Candidate Side-Chain Swaps in a 68-Residue Minibinder against a DUF739 Family Protein from Selenomonas

The surface covered by the binder is a largely nonpolar patch of a DUF739 family protein from Selenomonas, built from helix, strand and connecting loop, with a few charged and polar residues among the greasy ones. The chain shown may be one domain of a longer protein. The binder is a minibinder of 68 residues. Both the structures and the verdicts on binding given here are computed, the verdicts being derived from interface scores on predicted models; nothing has been measured.

Target sequence: MKLVSFSYDKLRGKIREVFGTQDRFAEALGMSKSTLSQKLNNSSEFTQQEMMDSMRLLKQSLTQLDEYFFTPEVRKTE
Starting binder sequence: MEKIKKEMRKIKKQNLKNARKVKALVTELVDGNGGDLSQEETNVFFALQMIGTDLRAGAQILQILIDM

Folding the sequences together gives this model.
């Protein structure tokens, strides 16, 4: 499914709620601001461990992980 | 094209039904282990997430084709 990117809208909202800024969330994950920005913009992928760590840091059940990291967006080709 | 779109709607509905079943399996896996997964269970967890994602993405692609 190479036409698919992921929406991180829910993740962005939760980061703001819990950490206030993406910079603070990146720091908690042990990743640079630039690296986090690239992942949130679909320029690189989150690793499995990064997703698991995110759920732990945001105090969210793993049953919700798909809503944060696996919300597919399929774009029309024009 | 009417018959093809009718079949696309059936496949889309089945994909979404199966995605809900996959989500139920993920929930059972997580809840059955109190939210603490072994490495083997983590591997299964992410494989199920990818299957569910593919089913939902396929349904979205079918909807785009139906709307053409």
């Amino acid at each position: 499914m190479k036409l698919v990117s992921f929406s991180y809208d829910k993740l962005r909202g939760k980061i703001r709620e819990v950490f206030g800024t993406q910079d603070r969330f990146a720091e908690a994950l042990g990743m640079s601001k630039s690296t986090l920005s690239q992942k949130l913009n679909n320029s690189s992928e989150f690793t499995q461990q990064e997703m698991m760590d995110s759920m732990r840091l945001l105090k969210q059940s793993l049953t919700q992980l798909d809503e944060y990291f696996f919300t597919p967006e399929v774009r029309k080709t024009e | 094209m009417e018959k093809i779109k009718k079949e696309m709607r059936k496949i889309k509905k089945q994909n979404l039904k199966n995605a809900r079943k996959v989500k139920a399996l993920v929930t059972e896996l997580v809840d059955g282990n109190g939210g603490d997964l072994s490495q083997e269970e983590t591997n299964v967890f992410f494989a199920l997430q990818m299957i569910g994602t593919d089913l939902r993405a396929g349904a979205q692609i079918l909807q785009i084709l139906i709307d053409m």

On the target, the patch takes in Gln48, Met51 and Met52 from one helical stretch, Leu62 to Glu67 from another, the loop residues Phe70 and Thr71, and the strand residues Val4, Phe6, Pro72, Glu73 and Val74. The binder meets it with two helices and the loop between them. From binder helix 1, Lys23 hydrogen-bonds to the backbone of target Thr63 and forms salt bridges with Asp66 and Glu67, while Thr27 and Val30 lie against Thr63, Val30 also reaching Leu62. Leu37, in the loop, touches Leu62 as well. Binder helix 2 supplies the rest: Phe45 and Phe46 near its beginning, then Gln49, Met50, Thr53, Arg56 and Ala57, and finally Gln60, Ile61 and Ile64 beside the target's strand residues. Each candidate below alters the working design, meaning the best version so far.

The first candidate carries Phe46Ile/Arg56Val, both in binder helix 2. In the starting design, Phe46 nestles among target residues Gln48, Met51, Met52, Leu65 and Phe70, while Arg56 hydrogen-bonds to the backbone of Phe70 and rests on Pro72. When Phe46Ile/Arg56Val is introduced, the complex with the target is predicted to be far weaker, and the starting design remains the working design. The model gives no dependable placement for either new side chain. A likely reason is the combined loss of an aromatic ring and a charged, hydrogen-bonding side chain, though the pair cannot be separated.

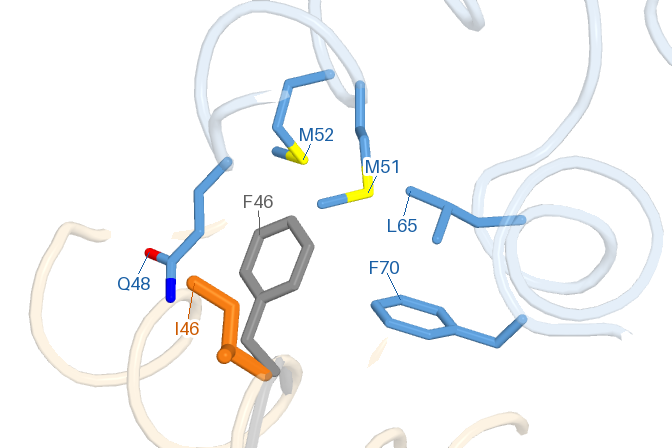
Close-up of Phe46Ile, with the old side chain in gray, the new one in orange and target residues Gln48, Met51, Met52, Leu65 and Phe70 in blue. Dashes in these pictures mark polar contacts in a single prediction; some don't hold up in repeat predictions, and the text doesn't count them.

The next candidate is Thr27Ile/Asp54Glu. Thr27, in binder helix 1, sits against target Thr63; Asp54, in helix 2, has no lasting contact with the target. The binder bearing Thr27Ile/Asp54Glu is predicted to engage the target more tightly than the working design does, so both swaps are carried forward. Ile27 still meets Thr63, and Glu54 still touches nothing on the target. The larger nonpolar side chain at 27 may cover Thr63 better, but the contribution of Glu54 is not isolated.

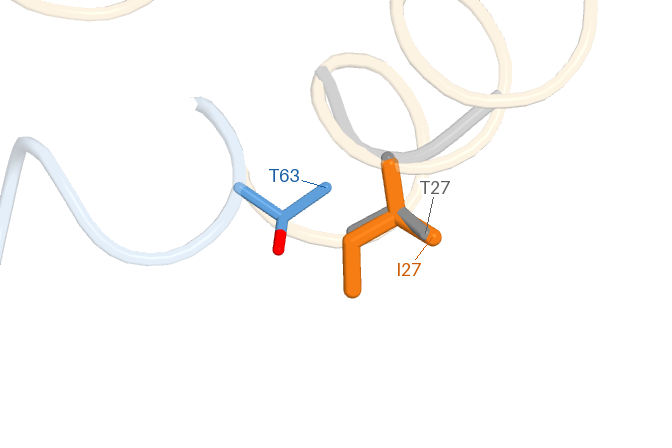
Close-up of Thr27Ile beside target residue Thr63.

Ala57Tyr comes next, alone. Ala57 is a small residue in binder helix 2 that touches target Val4. The interaction between the target and the Ala57Tyr variant is predicted to suffer, and Ala57 is kept. Tyr57 actually gains neighbors, reaching Pro72 and Val74 as well as Val4, but Gln60 loses its hydrogen bond to the backbone of Val74. The bulk of tyrosine probably disturbs this closely fitted stretch, costing more than its added contacts return.

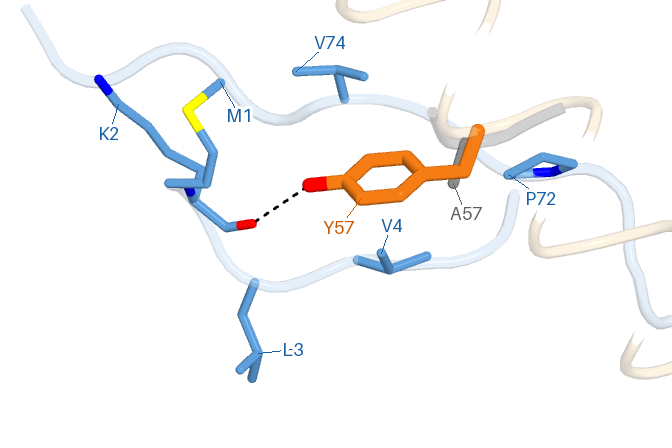
Close-up of Ala57Tyr, with target residues Val4, Pro72 and Val74 among those drawn.

Phe46Asn is also a single swap, returning to the helix 2 phenylalanine that lies among Gln48, Met51, Met52, Leu65 and Phe70 of the target. When Phe46Asn is introduced, the complex with the target is predicted to be far weaker, and the swap is dropped. No trustworthy position emerges for Asn46. Here the effect belongs to this residue alone, and the likely reason is that a small polar amide is a poor substitute for an aromatic ring among mostly nonpolar neighbors.

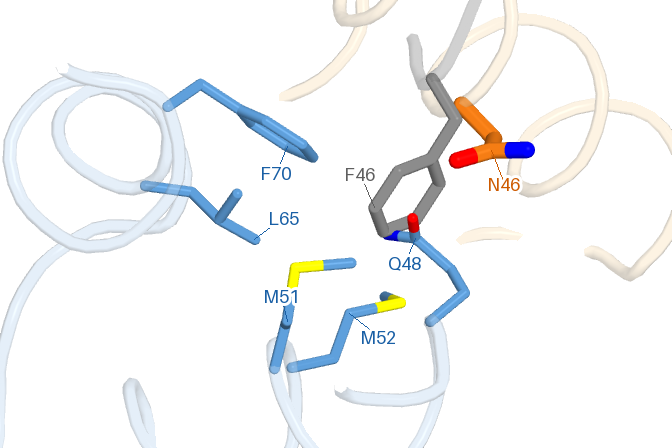
Close-up of Phe46Asn, with target residues Gln48, Met51, Met52, Leu65 and Phe70.

Ile27Phe/Phe45Gln changes both binder helices. Ile27 rests on target Thr63, and Phe45, at the start of helix 2, lies against Leu62 and Leu65. The binder bearing Ile27Phe/Phe45Gln is predicted to engage the target far less tightly than the working design does, so neither swap is retained. Phe27 keeps Thr63, but Gln45 makes only fleeting contact with Met52, Leu62 and Leu65, and Lys23 loses both its hydrogen bond to the Thr63 backbone and its packing against Asp66. Polar glutamine probably suits the two leucines poorly, though Phe27 may share the blame.

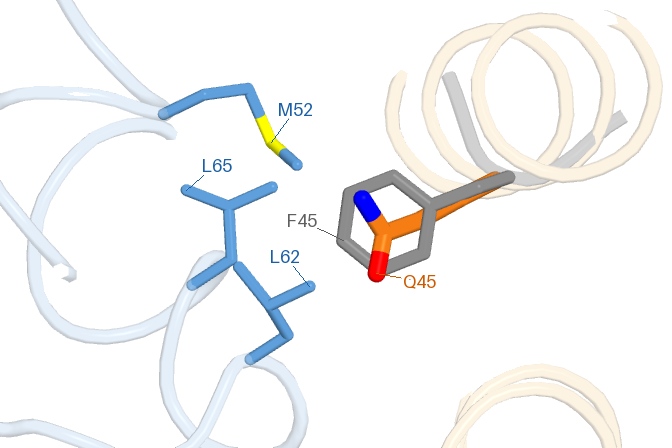
Close-up of Phe45Gln, with target residues Met52, Leu62 and Leu65.

Lys23Arg/Ala57Glu pairs a swap of one positive charge for another in helix 1 with a new negative charge in helix 2. Lys23 hydrogen-bonds to the Thr63 backbone and bridges to Asp66 and Glu67; Ala57 touches Val4. The interaction between the target and the Lys23Arg/Ala57Glu variant is predicted to suffer badly, and the working design is unchanged. Arg23 preserves the hydrogen bond and both salt bridges. Glu57 meets Val4 and Pro72, while Gln60 loses its hydrogen bond to the Val74 backbone, Ile61 its contact with Val74, and Phe46 its contact with Phe70. A charged side chain beside nonpolar Val4 and Pro72 is one plausible cause, but the two swaps were not tested apart.

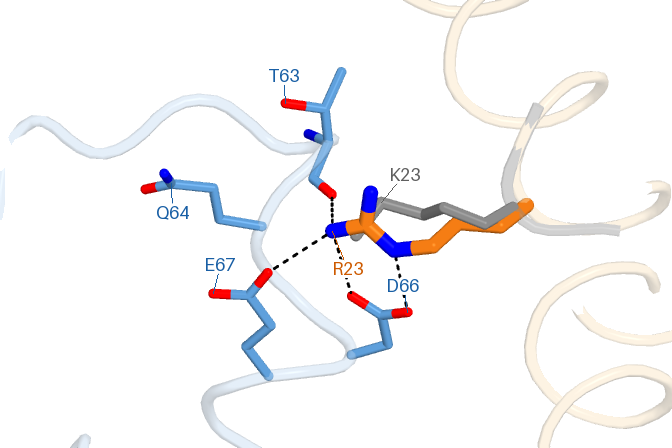
Close-up of Lys23Arg, with target residues Thr63, Gln64, Asp66 and Glu67.

Asp31Glu/Phe46Met follows. Asp31, in helix 1, only grazes target Thr63, whereas Phe46 has its full set of five neighbors. When Asp31Glu/Phe46Met is introduced, the complex with the target is predicted to be far weaker, and both original residues stay. Met46 retains Gln48 and Phe70 but loses Met51, Met52 and Leu65; Glu31 has no lasting contact, and Leu37 lets go of Leu62. Arg56 gains a salt bridge with Asp66, evidently without compensating. The flexible methionine may fill the space less well than a rigid ring, with some doubt left by Glu31.

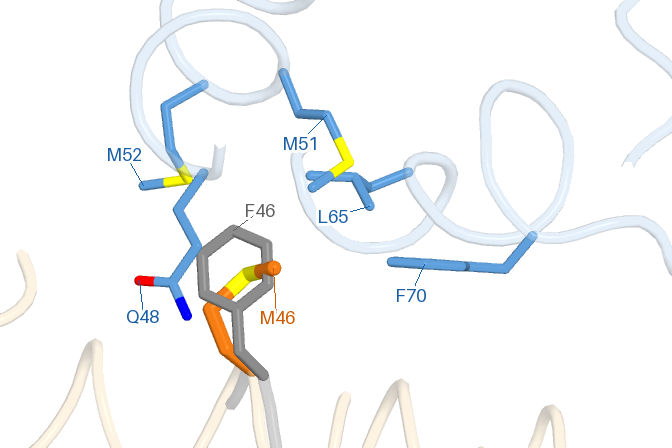
Close-up of Phe46Met, with target residues Gln48, Met51, Met52, Leu65 and Phe70.

Ile27Asn/Gln49Thr places a polar residue at 27 and a shorter one at 49. Ile27 covers Thr63; Gln49, in helix 2, touches Asp66 and Phe70. The binder bearing Ile27Asn/Gln49Thr is predicted to engage the target about as tightly as the working design does, and with no gain the swaps are not carried forward. Both new residues keep the old partners. Lys23 loses its salt bridge with Glu67 and Phe46 its contact with Phe70, while Arg56 gains a salt bridge with Asp66 and Thr53 reaches Phe70. These losses and gains may roughly cancel.

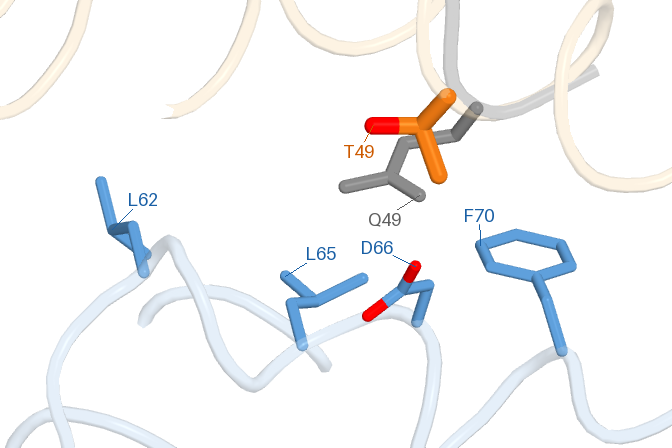
Close-up of Gln49Thr, with target residues Leu62, Leu65, Asp66 and Phe70.

Phe46Leu/Ala57Met changes two helix 2 positions. Phe46 lies against Gln48, Met51, Met52, Leu65 and Phe70, and Ala57 against Val4. The interaction between the target and the Phe46Leu/Ala57Met variant is predicted to suffer badly, leaving the working design in place. Neither new side chain can be located with confidence. Leucine is nonpolar but smaller than phenylalanine and lacks its ring, which may matter here; the added bulk at 57 could contribute too.

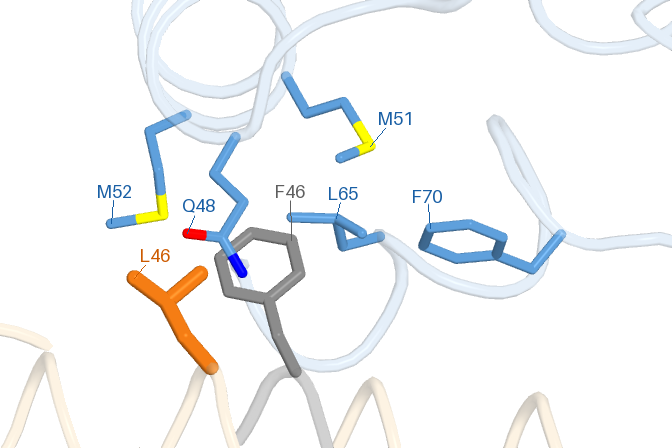
Close-up of Phe46Leu, with target residues Gln48, Met51, Met52, Leu65 and Phe70.

Phe46Tyr/Arg56His keeps an aromatic ring at 46 but adds a hydroxyl group, and replaces the arginine that hydrogen-bonds to the Phe70 backbone and touches Pro72. Phe46 still has its five target neighbors beforehand. When Phe46Tyr/Arg56His is introduced, the complex with the target is predicted to be far weaker, and the pair is discarded. The contacts of both new residues are too uncertain to interpret. The extra polar group at 46 may be unwelcome among nonpolar side chains, but the change at 56 prevents a firm assignment.

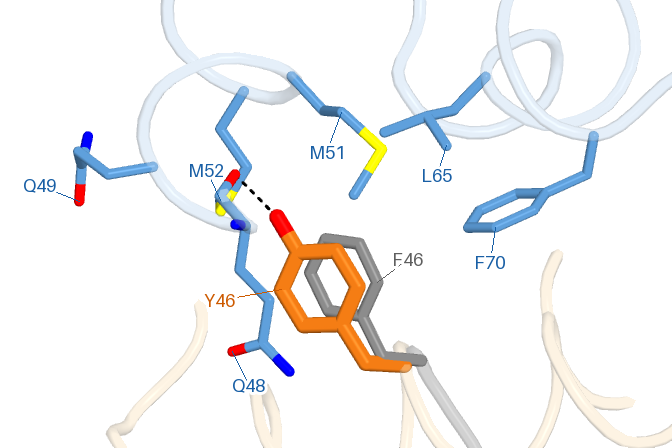
Close-up of Phe46Tyr, with target residues Gln48, Gln49, Met51, Met52, Leu65 and Phe70.

Thr53Ser is a small single swap in the middle of binder helix 2, removing one methyl group. Thr53 rests on target Phe6. The binder bearing Thr53Ser is predicted to engage the target more tightly than the working design does, and Ser53 is carried forward. Ser53 now lies against Phe70 instead of Phe6, and Lys23 loses its salt bridge with Glu67. The contacts do not clearly explain the gain; a slimmer side chain may simply fit better here.

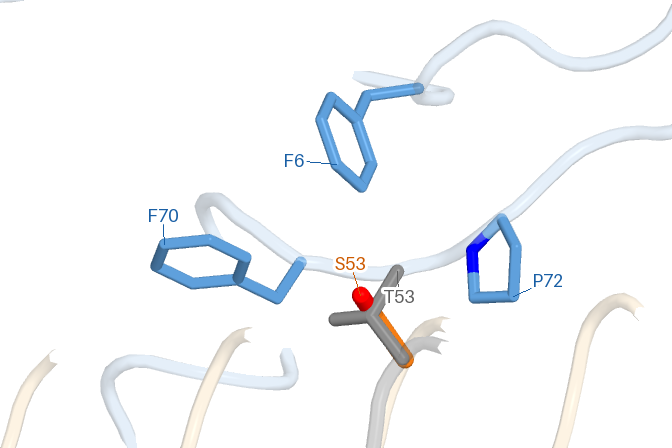
Close-up of Thr53Ser, with target residues Phe6, Phe70 and Pro72.

Leu37Glu/Phe45Gln alters the loop and the start of helix 2. In the working design, Leu37 merely brushes Leu62, while Phe45 packs against Leu62 and Leu65. The interaction between the target and the Leu37Glu/Phe45Gln variant is predicted to suffer badly, so both hydrophobic residues remain. Glu37 and Gln45 make only slight contact with their old partners, although Met50 now settles on Phe70. Putting a charge and a polar amide beside leucines is the likely problem, in proportions that cannot be assigned.

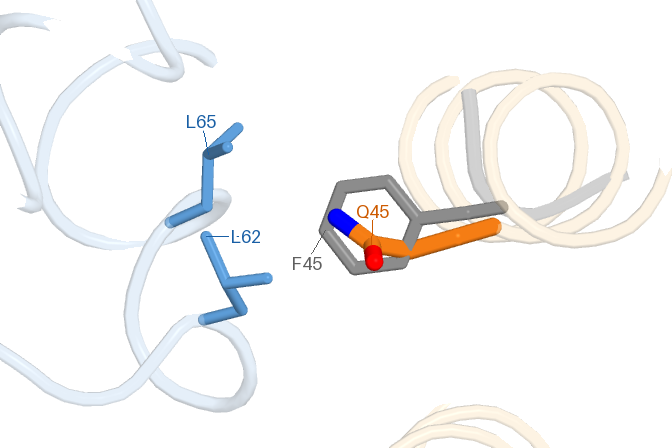
Close-up of Phe45Gln, with target residues Leu62 and Leu65.

Ile27Thr/Phe46Gln restores the original threonine at 27, where isoleucine lies on Thr63, and puts a polar amide in place of the phenylalanine surrounded by Gln48, Met51, Met52, Leu65 and Phe70. When Ile27Thr/Phe46Gln is introduced, the complex with the target is predicted to be far weaker, and the working design keeps Ile27 and Phe46. Neither replacement has a reliable pose. The polar side chain at 46 is a plausible main cause, but Thr27 cannot be excluded.

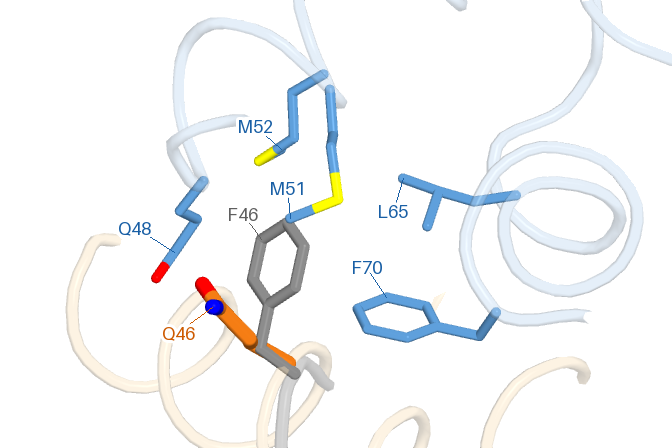
Close-up of Phe46Gln, with target residues Gln48, Met51, Met52, Leu65 and Phe70.

Glu28Met/Met50Trp affects one position in each helix. Glu28 has no lasting target contact, and Met50 only skims Phe70. The binder bearing Glu28Met/Met50Trp is predicted to engage the target more tightly than the working design does, and both swaps are carried forward. Trp50 packs against Phe6 and Phe70, while Met28 still touches nothing on the target. The broad aromatic surface of tryptophan probably suits these two phenylalanines, though any indirect effect of Met28 remains unseparated.

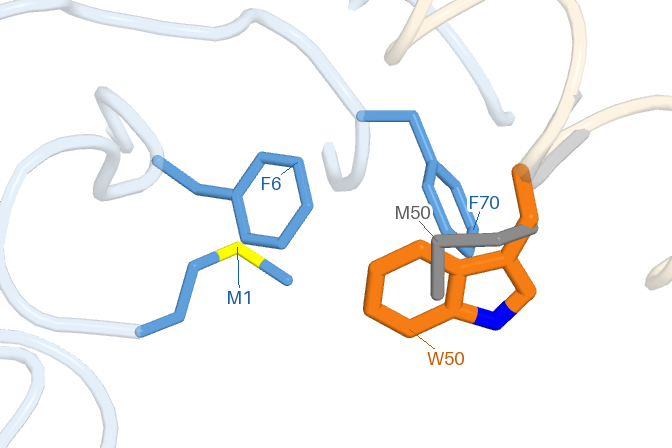
Close-up of Met50Trp, with target residues Met1, Phe6 and Phe70.

Ile27Leu/Val30Tyr changes two helix 1 residues: Ile27, which lies on Thr63, and Val30, which lies on Leu62 and Thr63. The interaction between the target and the Ile27Leu/Val30Tyr variant is predicted to suffer, and the swaps are set aside. Both new residues touch the same target residues as before, so the contacts do not explain the loss. Tyrosine's greater size may strain the fit at 30, but Leu27 could also play a part.

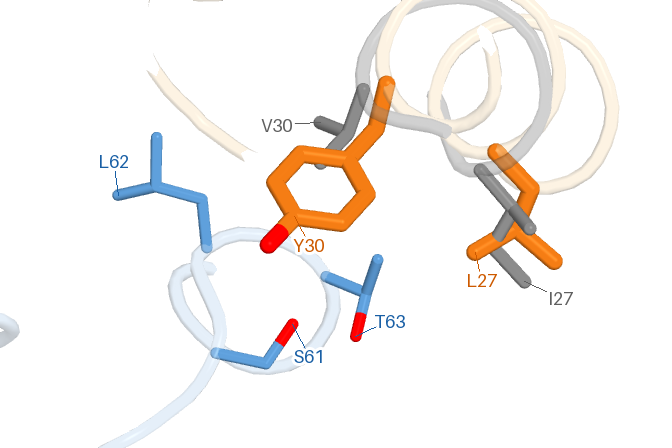
Close-up of Ile27Leu and Val30Tyr, with target residues Ser61, Leu62 and Thr63.

Phe46Thr tests position 46 by itself, again replacing the ring that contacts Gln48, Met51, Met52, Leu65 and Phe70. When Phe46Thr is introduced, the complex with the target is predicted to be weaker, and Phe46 stays. Thr46 hydrogen-bonds to Gln48 but loses the other four partners. Nearby Thr42 gains a backbone hydrogen bond to Gln48 and packs on Gln48 and Met52. These polar gains probably do not replace the lost nonpolar contact.

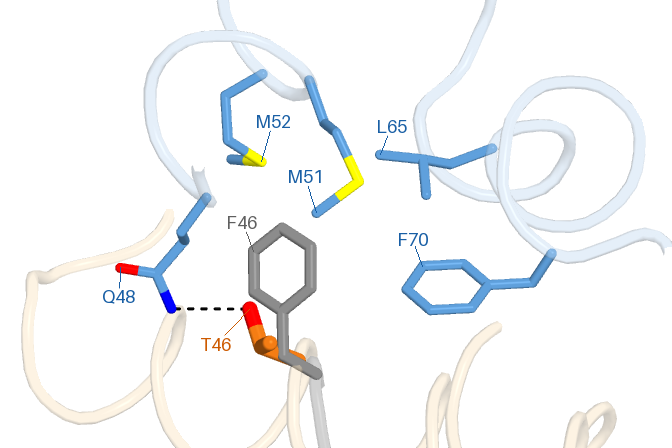
Close-up of Phe46Thr, with target residues Gln48, Met51, Met52, Leu65 and Phe70.

Ser53Met/Arg56Asn trades a small residue for a long one and a charged residue for a neutral one. Ser53 sits on Phe70; Arg56 hydrogen-bonds to the Phe70 backbone and rests on Pro72. The binder bearing Ser53Met/Arg56Asn is predicted to engage the target about as tightly as the working design does, and it is not adopted. Met53 spreads over Phe6, Phe70 and Pro72, whereas Asn56 keeps Pro72 but loses the hydrogen bond. The added nonpolar contact may offset that loss.

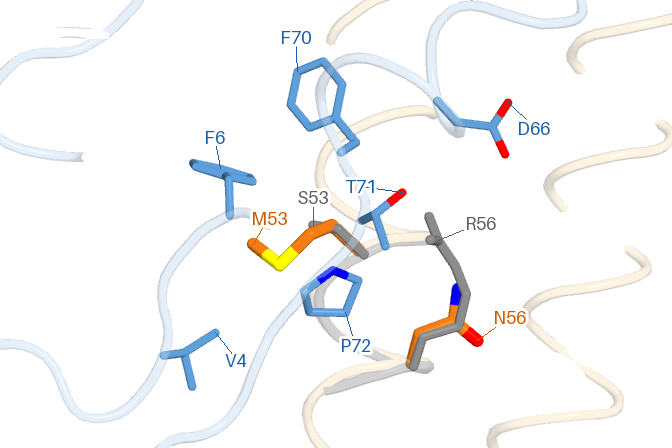
Close-up of Ser53Met and Arg56Asn, with target residues Val4, Phe6, Asp66, Phe70, Thr71 and Pro72.

Gln49Tyr/Trp50Arg changes adjacent residues in helix 2. Gln49 touches Leu65, Asp66 and Phe70, and Trp50 lies against Phe6 and Phe70. The interaction between the target and the Gln49Tyr/Trp50Arg variant is predicted to suffer, so the working design stands. Tyr49 keeps its partners and adds hydrogen bonds to the backbone of Leu62 and Thr63, but Arg50 only grazes Phe6, Glu45 and Phe70. Losing tryptophan's aromatic packing probably outweighs the new hydrogen bonds, although the swaps were made together.

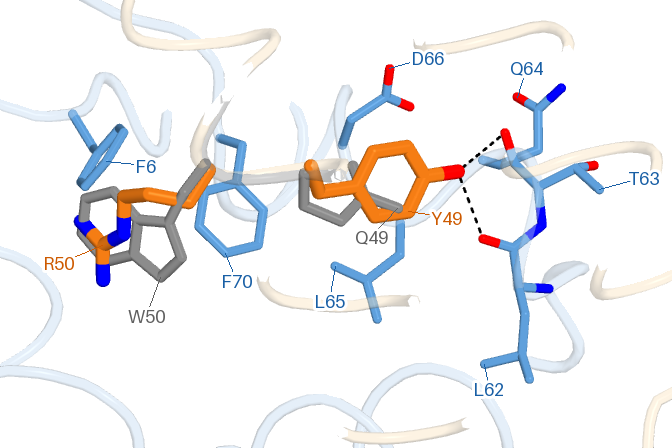
Close-up of Gln49Tyr and Trp50Arg, with target residues Phe6, Leu62, Thr63, Gln64, Leu65, Asp66 and Phe70.

Leu37Val/Thr42Ser trims the loop leucine that touches Leu62 and the helix 2 threonine that lightly meets Gln48 and Met52. When Leu37Val/Thr42Ser is introduced, the complex with the target is predicted to be no different, and the existing residues are kept. Val37 still packs on Leu62, and Ser42 still brushes Gln48 but not Met52. Both swaps are conservative, which may be why little changes.

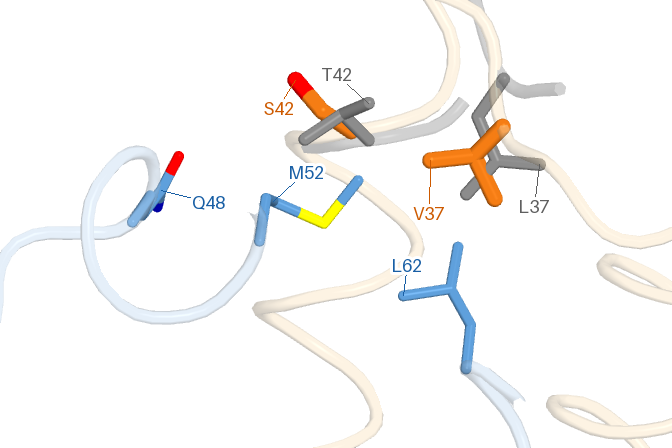
Close-up of Leu37Val and Thr42Ser, with target residues Gln48, Met52 and Leu62.

The best design overall is therefore the one carrying Thr27Ile, Glu28Met, Met50Trp, Thr53Ser and Asp54Glu. It is predicted to bind far more strongly than the starting design, with a confidently modelled interface.

Final binder sequence: MEKIKKEMRKIKKQNLKNARKVKALVIMLVDGNGGDLSQEETNVFFALQWIGSELRAGAQILQILIDM

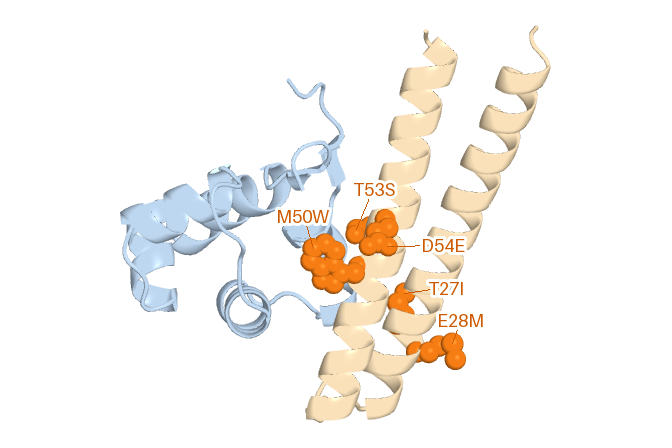
The whole final complex, with the target in pale blue, the binder in pale orange and the side chains that differ from the start shown as orange spheres.

Taken together, the predictions favor a binder that presents a nonpolar, partly aromatic helix 2 to this target, with polar contacts at its margins. Position 46 carries the clearest lesson. Phenylalanine is preferred among Gln48, Met51, Met52, Leu65 and Phe70, and every replacement tried is predicted to weaken binding. Asparagine and threonine do so alone; isoleucine, leucine, methionine, tyrosine and glutamine do so alongside other swaps. At 45, phenylalanine facing Leu62 and Leu65 also looks preferable to glutamine, which appears only in much weaker pairs. At 50, tryptophan against Phe6 and Phe70 is favored over methionine and arginine, with the doubt that attaches to paired swaps.

Size matters elsewhere on helix 2. Position 57 favors small alanine: tyrosine alone is predicted to weaken binding, and glutamate and methionine occur only in poorer pairs. Serine at 53 is favored over threonine, yet methionine there is tolerated when paired with Asn56, so smallness is not a strict rule. That same pair suggests that the hydrogen bond from Arg56 is useful rather than indispensable.

On helix 1, isoleucine at 27 belongs to an improved pair, but asparagine in another pair matches it, so a nonpolar residue is not clearly required. Valine at 30 is the safer choice over tyrosine. A positive charge at 23 suits Asp66, and arginine preserves the contacts of lysine, though only within a weaker pair. In the loop, leucine or valine at 37 seems suitable beside Leu62, while glutamate is best avoided on present evidence. Gln60, Ile61 and Ile64 meet the strand around Val74 in the final model and were never varied, so keeping them is prudent but untested.